# Antibody substitutions against a bacterial H(+)-transporting two-sector ATPase

Target sequence: MKLSEEDKLVVARARKIQRFLSQPFFVAEVFTGSPGKYVSLKDTIRGFKGIMEGEYDHLPEQAFYMVGSIEEAVEKAKKTLTP

Starting Fv, numbered sequentially along each chain: VH: QVQLQQSDAELVKPGASVKISCKASGYNFMIYQMHWVKQKPEQGLEWIGYIMPSTGSTKYNEKFKGKATLTADKSSSTAYMQLNSLTSEDSAVYFCKMSLRHYWGQGTTLTVSS VL: DIVMTQSQKFMSTSLGNRVSVTCKASQNIIIFVAWFQQKPGQSPKTLIYSASTRQSGVPDRFTGSGSGTDFTLTINNVQSEDLAEYFCQQDLTLPWTFGGGTKLEIK

Computed backbone of the complex, before any changes:
């Protein structure tokens, strides 16, 4: 059974939220070599609400990985989508 | 088939308020943002704001904060825009537009005349 | 706010010709431009979104191209019904912003 286009949209938002909330901590930088991110609760809630409300439906899922704020996701998308 | 049906043209006096409706059909009203756009011939197109019907959450262009109020009625699949304290500068055609799938309502002409 | 500029306000062409409408963004908007057509007295009709994706029901003679800051709507084999005003819009970030429009006239 194939998902409807509307179901695919809701699933896409859920995946972006999962990526956005799974940000590495500063401690993880020492372990992984990737820069850790300090993320305020305010920035996290704002980003979560924006994703749920469809404000970032146009961005690829990858843009939400390892970002501290939603604005960083938009900037990351510019690098990911640039041909 | 997606359709956005807007309410009829309005002629109102300065200082009054008006409420413009946009009835949606042919898609799930709850999961797409509904946007509102103002069009004047010499001033072009301006984005007013959006509402997400599922949450009732809104965002406004700073220029329209205090001027416009966006609401939605989930049971009737209808979005509303109220414009307050009307002046002649509010005379324009107003469109609703759904996000992502890029469908437009037919427009509602507002004329504010003394 | 991202400024969208359509440098040509008017363009004139003949039936069957190819015409290109241009739009420039004040900053990188990737591919997040939409093009819409508005005929006199009518609501806008979206032709292209995401720079090059045609809306359902739009003829193949309408194509979109570009990325970054420079975008083009191309109308091949211009038909009489293409007499309209054409607008670009960015939808990368809020507020949405629109080009000033390009009126296409057919000689």
């Amino acid at each position: 059974m194939k998902l409807s286009e509307e179901d695919k949209l809701v699933v896409a938002r859920a995946r972006k939220i999962q990526r956005f909330l799974s940000q590495p901590f500063f401690v993880a930088e020492v372990f992984t070599g990737s820069p850790g991110k300090y993320v305020s609760l305010k920035d996290t809630i704002r980003g979560f609400k924006g994703i749920m409300e469809g404000e970032y439906d146009h961005l690829p899922e990858q843009a939400f990985y390892m970002v501290g704020s939603i604005e960083e996701a938009v900037e990351k998308a510019k690098k990911t989508l640039t041909p | 088939q997606v359709q956005l049906q807007q309410s009829d043209a309005e002629l109102v006096k300065p200082g009054a308020s008006v409420k413009i409706s946009c009835k949606a059909s042919g898609y799930n009203f709850m999961i797409y943002q509904m946007h509102w756009v103002k069009q004047k011939p010499e001033q072009g197109l301006e984005w007013i704001g959006y509402i997400m019907p599922s949450t009732g959450s809104t965002k406004y262009n700073e220029k329209f904060k205090g001027k416009a109020t966006l609401t939605a009625d989930k049971s009737s699949s209808t979005a509303y825009m109220q414009l307050n304290s009307l002046t002649s500068e509010d005379s324009a055609v107003y469109f609703c537009k759904m996000s992502l799938r890029h469908y437009w309502g037919q427009g509602t002409t507002l004329t504010v005349s003394s | 706010d991202i400024v969208m500029t359509q440098s040509q306000k008017f363009m004139s062409t003949s039936l069957g010709n190819r015409v290109s409408v241009t739009c420039k963004a004040s900053q990188n908007i990737i591919i997040f431009v939409a093009w819409f057509q508005q005929k006199p007295g009518q609501s806008p009709k979206t032709l292209i979104y995401s720079a090059s994706t045609r809306q359902s029901g739009v003829p193949d003679r309408f194509t979109g191209s570009g990325s970054g800051t420079d975008f083009t709507l191309t109308i091949n084999n211009v038909q009489s019904e293409d007499l309209a005003e054409y607008f670009c819009q960015q939808d990368l970030t809020l507020p949405w912003t629109f080009g000033g429009g390009t009126k296409l006239e057919i000689k």

All structures and outcomes here are computed predictions, untested by experiment.

## Heavy-chain I31Y

If the heavy-chain I31Y mutant were built, would it be expected to bind better than the parent, the best design so far?

Prediction: Probably not; it would fall short. In CDR-H1, I31 packs against target E6 and hydrogen-bonds through its backbone to target R13. The mutant has no reliable pose, so its contacts are unknown, but tyrosine may be too bulky here. I31 stays.

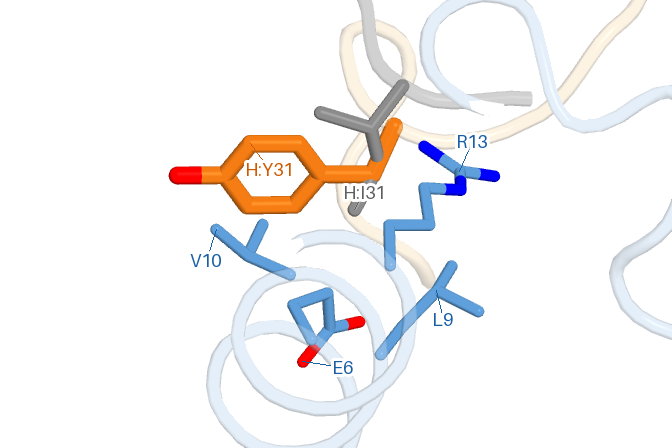
Heavy-chain I31Y near target E6, L9, V10 and R13, with the old side chain gray, the new one orange and target residues blue. Throughout, dashed lines are the polar contacts of just the one model drawn; the text goes by what most predictions agree on, which may be fewer bonds.

## Heavy-chain Q33D

Would heavy-chain Q33D count as an affinity-maturing change?

Prediction: No, it sharply erodes modelled affinity. Q33 in CDR-H1 hydrogen-bonds to the backbone of target E53, and the mutant cannot be placed with confidence. Aspartate lacks the amide's hydrogen-bond donor and would bring negative charge toward target E53 and E55, either of which could explain the loss. Q33 stays.

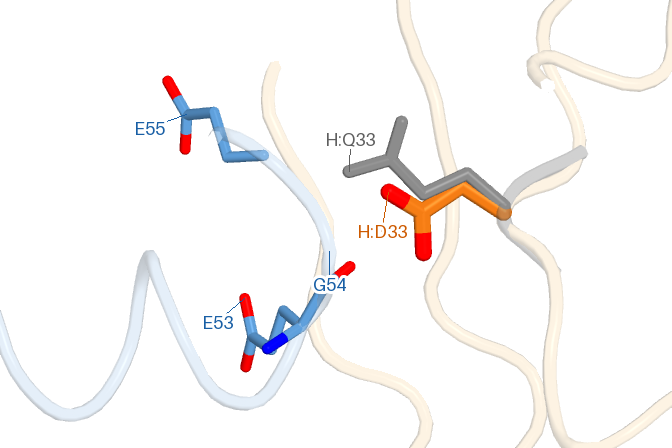
Heavy-chain Q33D, laid onto the parent's pose, with target E53, G54 and E55.

## Heavy-chain I31L and S57P

Is predicted binding preserved, improved or reduced following heavy-chain I31L and S57P?

Prediction: Greatly reduced. In the parent, I31 contacts target E6 and R13, while S57 in CDR-H2 hydrogen-bonds to target E53. No dependable pose emerges for the mutant. Proline might distort the loop, but this pair alone cannot show which substitution is responsible. Neither is kept.

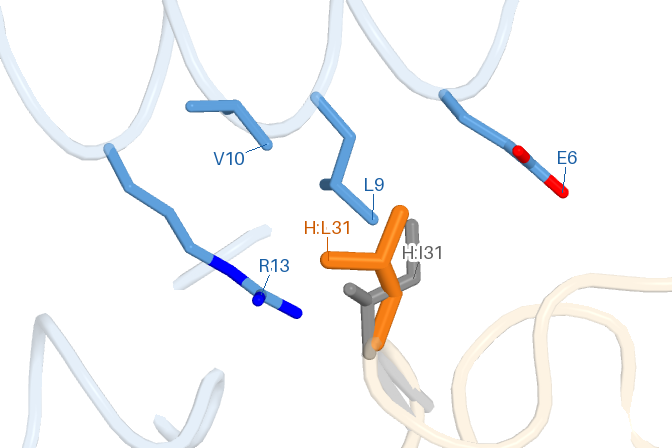
Heavy-chain I31L with target E6, L9, V10 and R13.

## Heavy-chain N28K

Would a heavy-chain N28K mutant be expected to outdo the parent?

Prediction: Probably not; they would be about even. N28 in CDR-H1 rests against target E6 and makes a backbone hydrogen bond to it. Lysine keeps the packing and forms a salt bridge with target D7, but that hydrogen bond disappears, as does one from heavy-chain T55 to target E53. Gains and losses may cancel, and N28 stays.

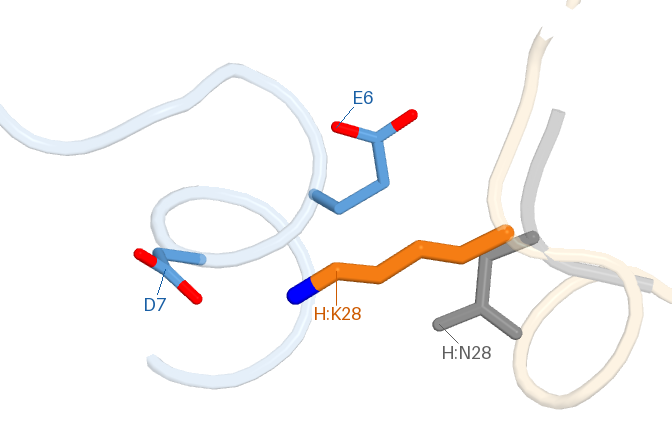
Heavy-chain N28K with target E6 and D7.

## Heavy-chain S57R

Does heavy-chain S57R mature the modelled affinity?

Prediction: No, it erodes it. S57 hydrogen-bonds to target E53, and arginine might seem a natural partner for that glutamate, yet the mutant's pose is uncertain. The long, positive side chain may fit poorly or be repelled by nearby target K49. The substitution is dropped.

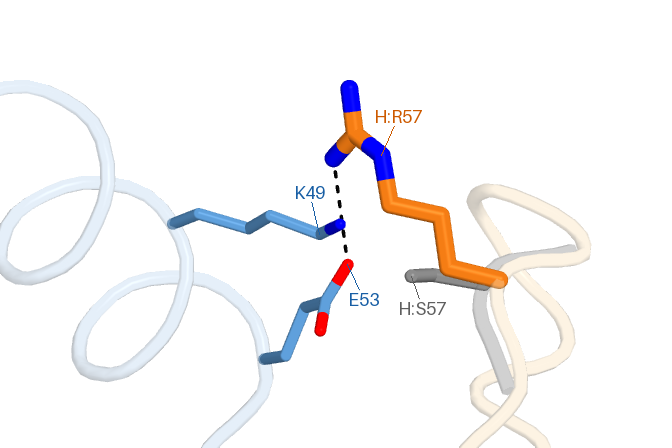
Heavy-chain S57R with target K49 and E53.

## Heavy-chain K59Y

Does heavy-chain K59Y preserve, improve or reduce predicted binding?

Prediction: It reduces it greatly. K59 in CDR-H2 lies against target E55 and forms a salt bridge with it. Uncharged tyrosine cannot replace that pairing, and the mutant finds no convincing pose. The charge pair is probably an important anchor, and K59 stays.

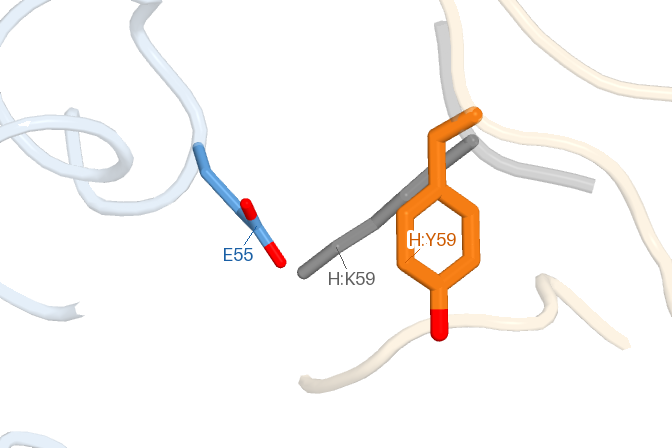
Heavy-chain K59Y with target E55.

## Light-chain L92Y

If built, would the light-chain L92Y mutant be expected to beat the parent?

Prediction: Probably not; the two would be roughly level. L92 in CDR-L3 makes a backbone hydrogen bond to target H58, whereas tyrosine only grazes target H58 and K78. Light-chain I30 also loses its packing on target A77 and K78, and heavy-chain N28 on target E6. The contacts do not explain why these losses cost so little. L92 stays.

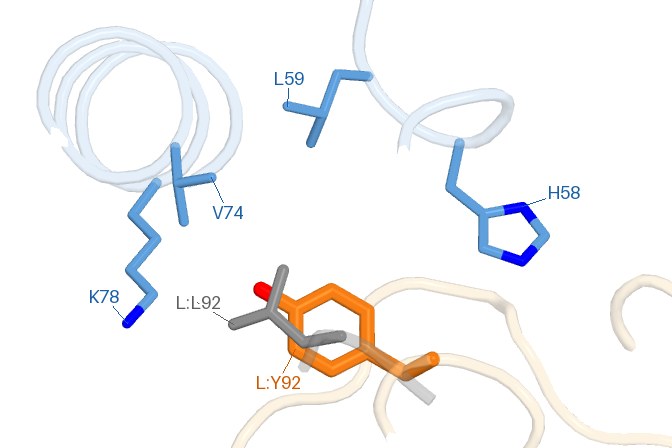
Light-chain L92Y with target H58, L59, V74 and K78.

## Heavy-chain M52F

Would heavy-chain M52F be considered affinity-maturing?

Prediction: Yes, modelled affinity rises. Methionine and phenylalanine both pack against target E53 from CDR-H2, and heavy-chain N28 loses its packing on target E6, so no added contact explains the gain. A rigid, flat ring may cover the glutamate's carbon stem better than a flexible chain does. This mutant becomes the parent.

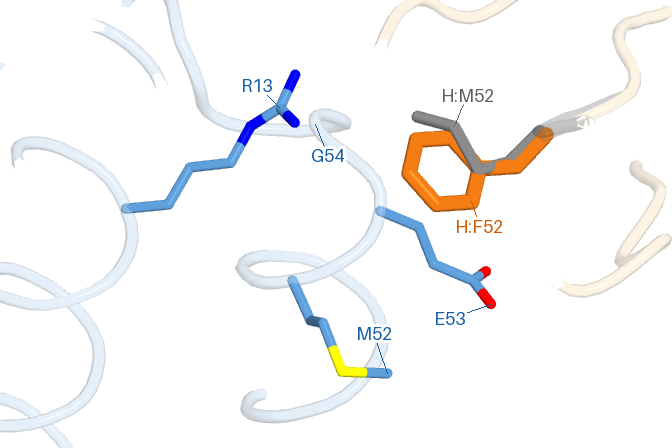
Heavy-chain M52F with target R13, M52, E53 and G54.

## Heavy-chain Q33F and F52I

Is predicted binding preserved, improved or reduced by heavy-chain Q33F with F52I?

Prediction: Severely reduced. In the parent, Q33 hydrogen-bonds to the backbone of target E53 and F52 packs on the same residue. The mutant, which has no trustworthy pose, gives up both the amide at 33 and the ring at 52. Either loss could matter, and both substitutions are discarded.

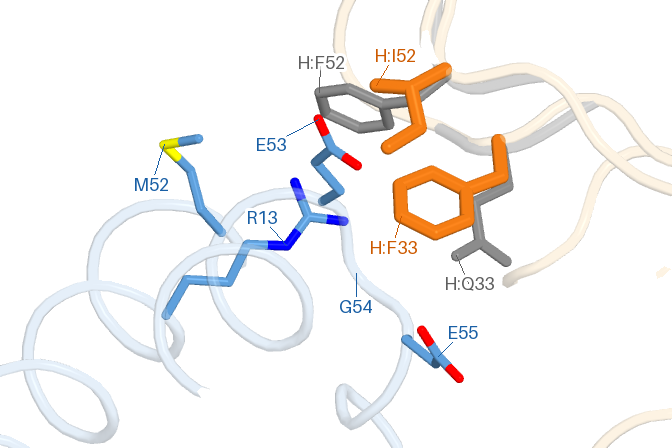
Heavy-chain Q33F and F52I, laid onto the parent's pose, with target R13, M52, E53, G54 and E55.

## Heavy-chain Q33N and light-chain F32Y

Would a mutant combining heavy-chain Q33N and light-chain F32Y be expected to surpass the parent?

Prediction: Most likely, yes. The shorter amide of heavy-chain N33 keeps the hydrogen bond to the backbone of target E53. In CDR-L1, F32 packs on target H58 and L81; tyrosine packs on H58 and L59 and adds a hydrogen bond to the H58 backbone, presumably through its hydroxyl.

Elsewhere, heavy-chain Y50 gains a hydrogen bond to target E53 as heavy-chain T55 loses one. Heavy-chain N28 regains its packing on target E6, and light-chain N28 meets target K78. Neither substitution can be credited alone, and both carry forward.

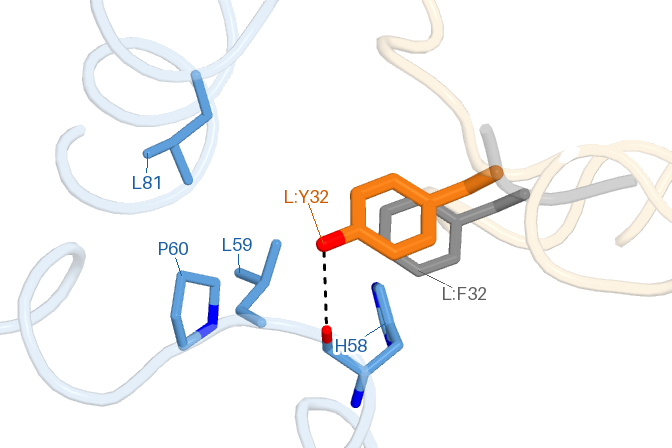
Light-chain F32Y with target H58, L59, P60 and L81.

## Light-chain T93L

Is light-chain T93L an affinity-maturing substitution?

Prediction: Yes, computed affinity improves. Both residues pack against target V74 from CDR-L3, but the larger, nonpolar leucine is plausibly a better match for valine. The gain comes although target K78 loses a backbone hydrogen bond with light-chain N28 and packing with light-chain L92. T93L joins the parent.

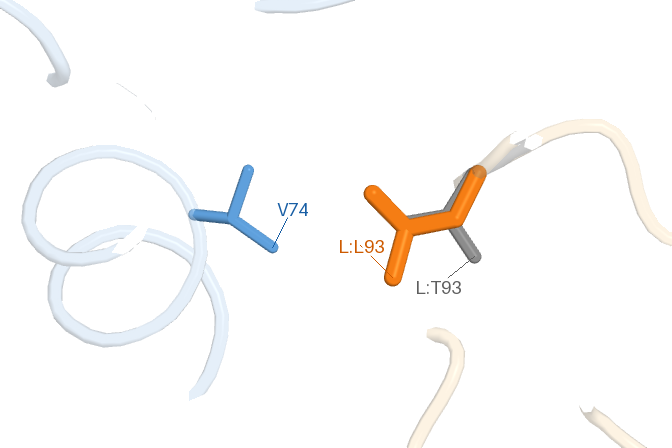
Light-chain T93L with target V74.

## Heavy-chain I31L

Does heavy-chain I31L on its own preserve, improve or reduce predicted binding?

Prediction: It preserves it. Like isoleucine, leucine packs on target E6 and keeps the backbone hydrogen bond to target R13. Heavy-chain N28 loses its backbone hydrogen bond to target E6, and heavy-chain L100 its packing on target L9, at little apparent cost. This tolerance points toward S57P as the problem in the earlier pair, although the parent has since changed. I31 stays.

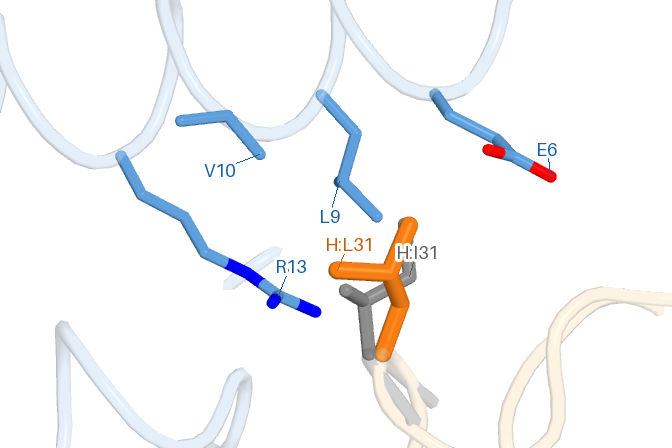
Heavy-chain I31L with target E6, L9, V10 and R13.

## Heavy-chain I31L and S57D

Would a mutant with heavy-chain I31L and S57D be expected to bind better than the parent?

Prediction: Probably not; it would fall far short. L31 keeps isoleucine's contacts and adds target L9. In this parent, S57 hydrogen-bonds to target K49 and E53; aspartate forms a salt bridge with K49 but presses its negative charge against E53. Heavy-chain L100 loses contact with target L9, and light-chain I30 with target T82.

Since I31L alone is neutral in this parent, S57D is the likely cause, with repulsion apparently outweighing the salt bridge. Neither is kept.

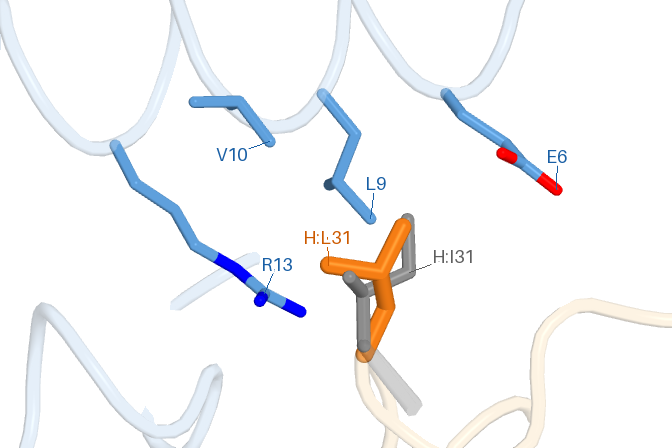
Heavy-chain I31L with target E6, L9, V10 and R13.

## Heavy-chain F52Y

Would heavy-chain F52Y count as maturing the affinity?

Prediction: No, modelled affinity stays flat. Tyrosine retains phenylalanine's packing on target E53 and adds a hydrogen bond to target R13, while heavy-chain L100 loses contact with target D57. The ring seems to be what matters, and the new bond may merely replace one with water. F52 stays.

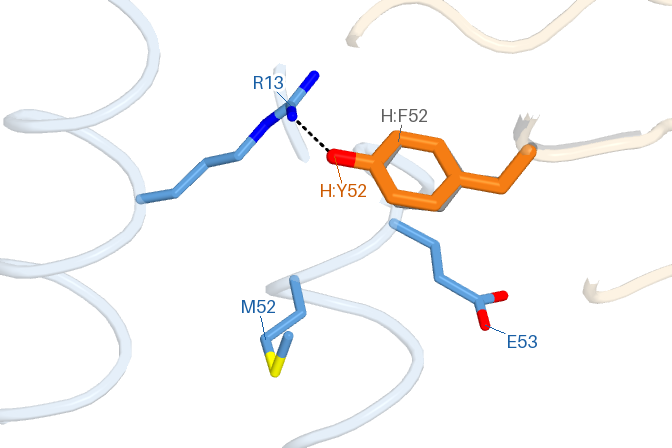
Heavy-chain F52Y with target R13, M52 and E53.

## Heavy-chain S57G and L100N

Is predicted binding preserved, improved or reduced following heavy-chain S57G and L100N?

Prediction: Improved. Glycine gives up serine's hydrogen bonds to target K49 and E53 and only brushes E53. In CDR-H3, L100 packs on target L9 and D57, whereas asparagine makes no lasting target contact. However, heavy-chain T58 gains a backbone hydrogen bond to target K49.

Glycine may let CDR-H2 settle closer, which would fit the poor showing of mutants with proline, arginine or aspartate there. The two substitutions are not tested separately, so their shares are unknown. Both are kept.

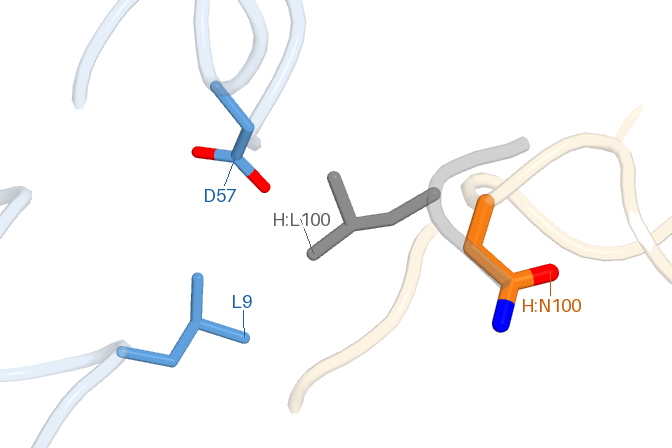
Heavy-chain L100N with target L9 and D57.

## The resulting design

The best design carries heavy-chain Q33N, M52F, S57G and L100N with light-chain F32Y and T93L. It has a confidently modelled interface and is predicted to bind far better than the starting Fv.

Its sequence: VH: QVQLQQSDAELVKPGASVKISCKASGYNFMIYNMHWVKQKPEQGLEWIGYIFPSTGGTKYNEKFKGKATLTADKSSSTAYMQLNSLTSEDSAVYFCKMSNRHYWGQGTTLTVSS VL: DIVMTQSQKFMSTSLGNRVSVTCKASQNIIIYVAWFQQKPGQSPKTLIYSASTRQSGVPDRFTGSGSGTDFTLTINNVQSEDLAEYFCQQDLLLPWTFGGGTKLEIK

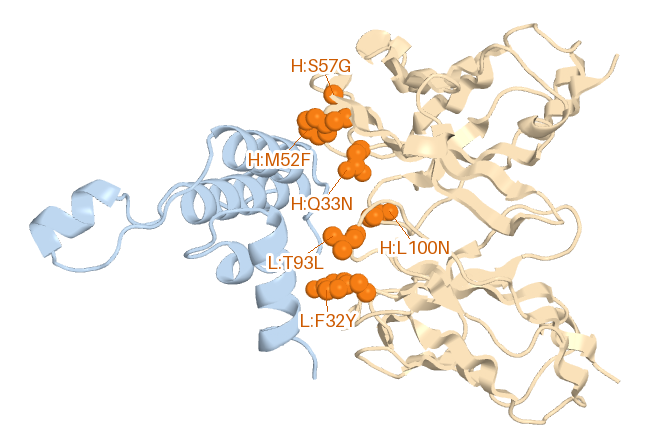
The whole final complex, with the target pale blue, the binder pale orange and side chains that differ from the start shown as orange spheres.

## What this target wants from a binder

Around target E53 and E55, the predictions favor a neutral amide at heavy-chain 33, an aromatic ring at 52 and lysine at 59, with heavy-chain Y50 contacting both glutamates. Heavy-chain 57, near target K49 and E53, appears to suit a small, uncharged residue, glycine or serine. Beside target E6 and R13, heavy-chain 31 accepts isoleucine or leucine.

On the light chain, the favored design places tyrosine at 32 against target H58 and L59, leucine at 93 against target V74, and I30 along target A77, K78, L81 and T82.

The predictions argue against aspartate at heavy-chain 33, charge or probably proline at 57, tyrosine at 31 or 59, and removing the amide at 33 and the ring at 52 together. An extra salt bridge or hydrogen bond does not by itself ensure better predicted binding, particularly when it brings like charges together.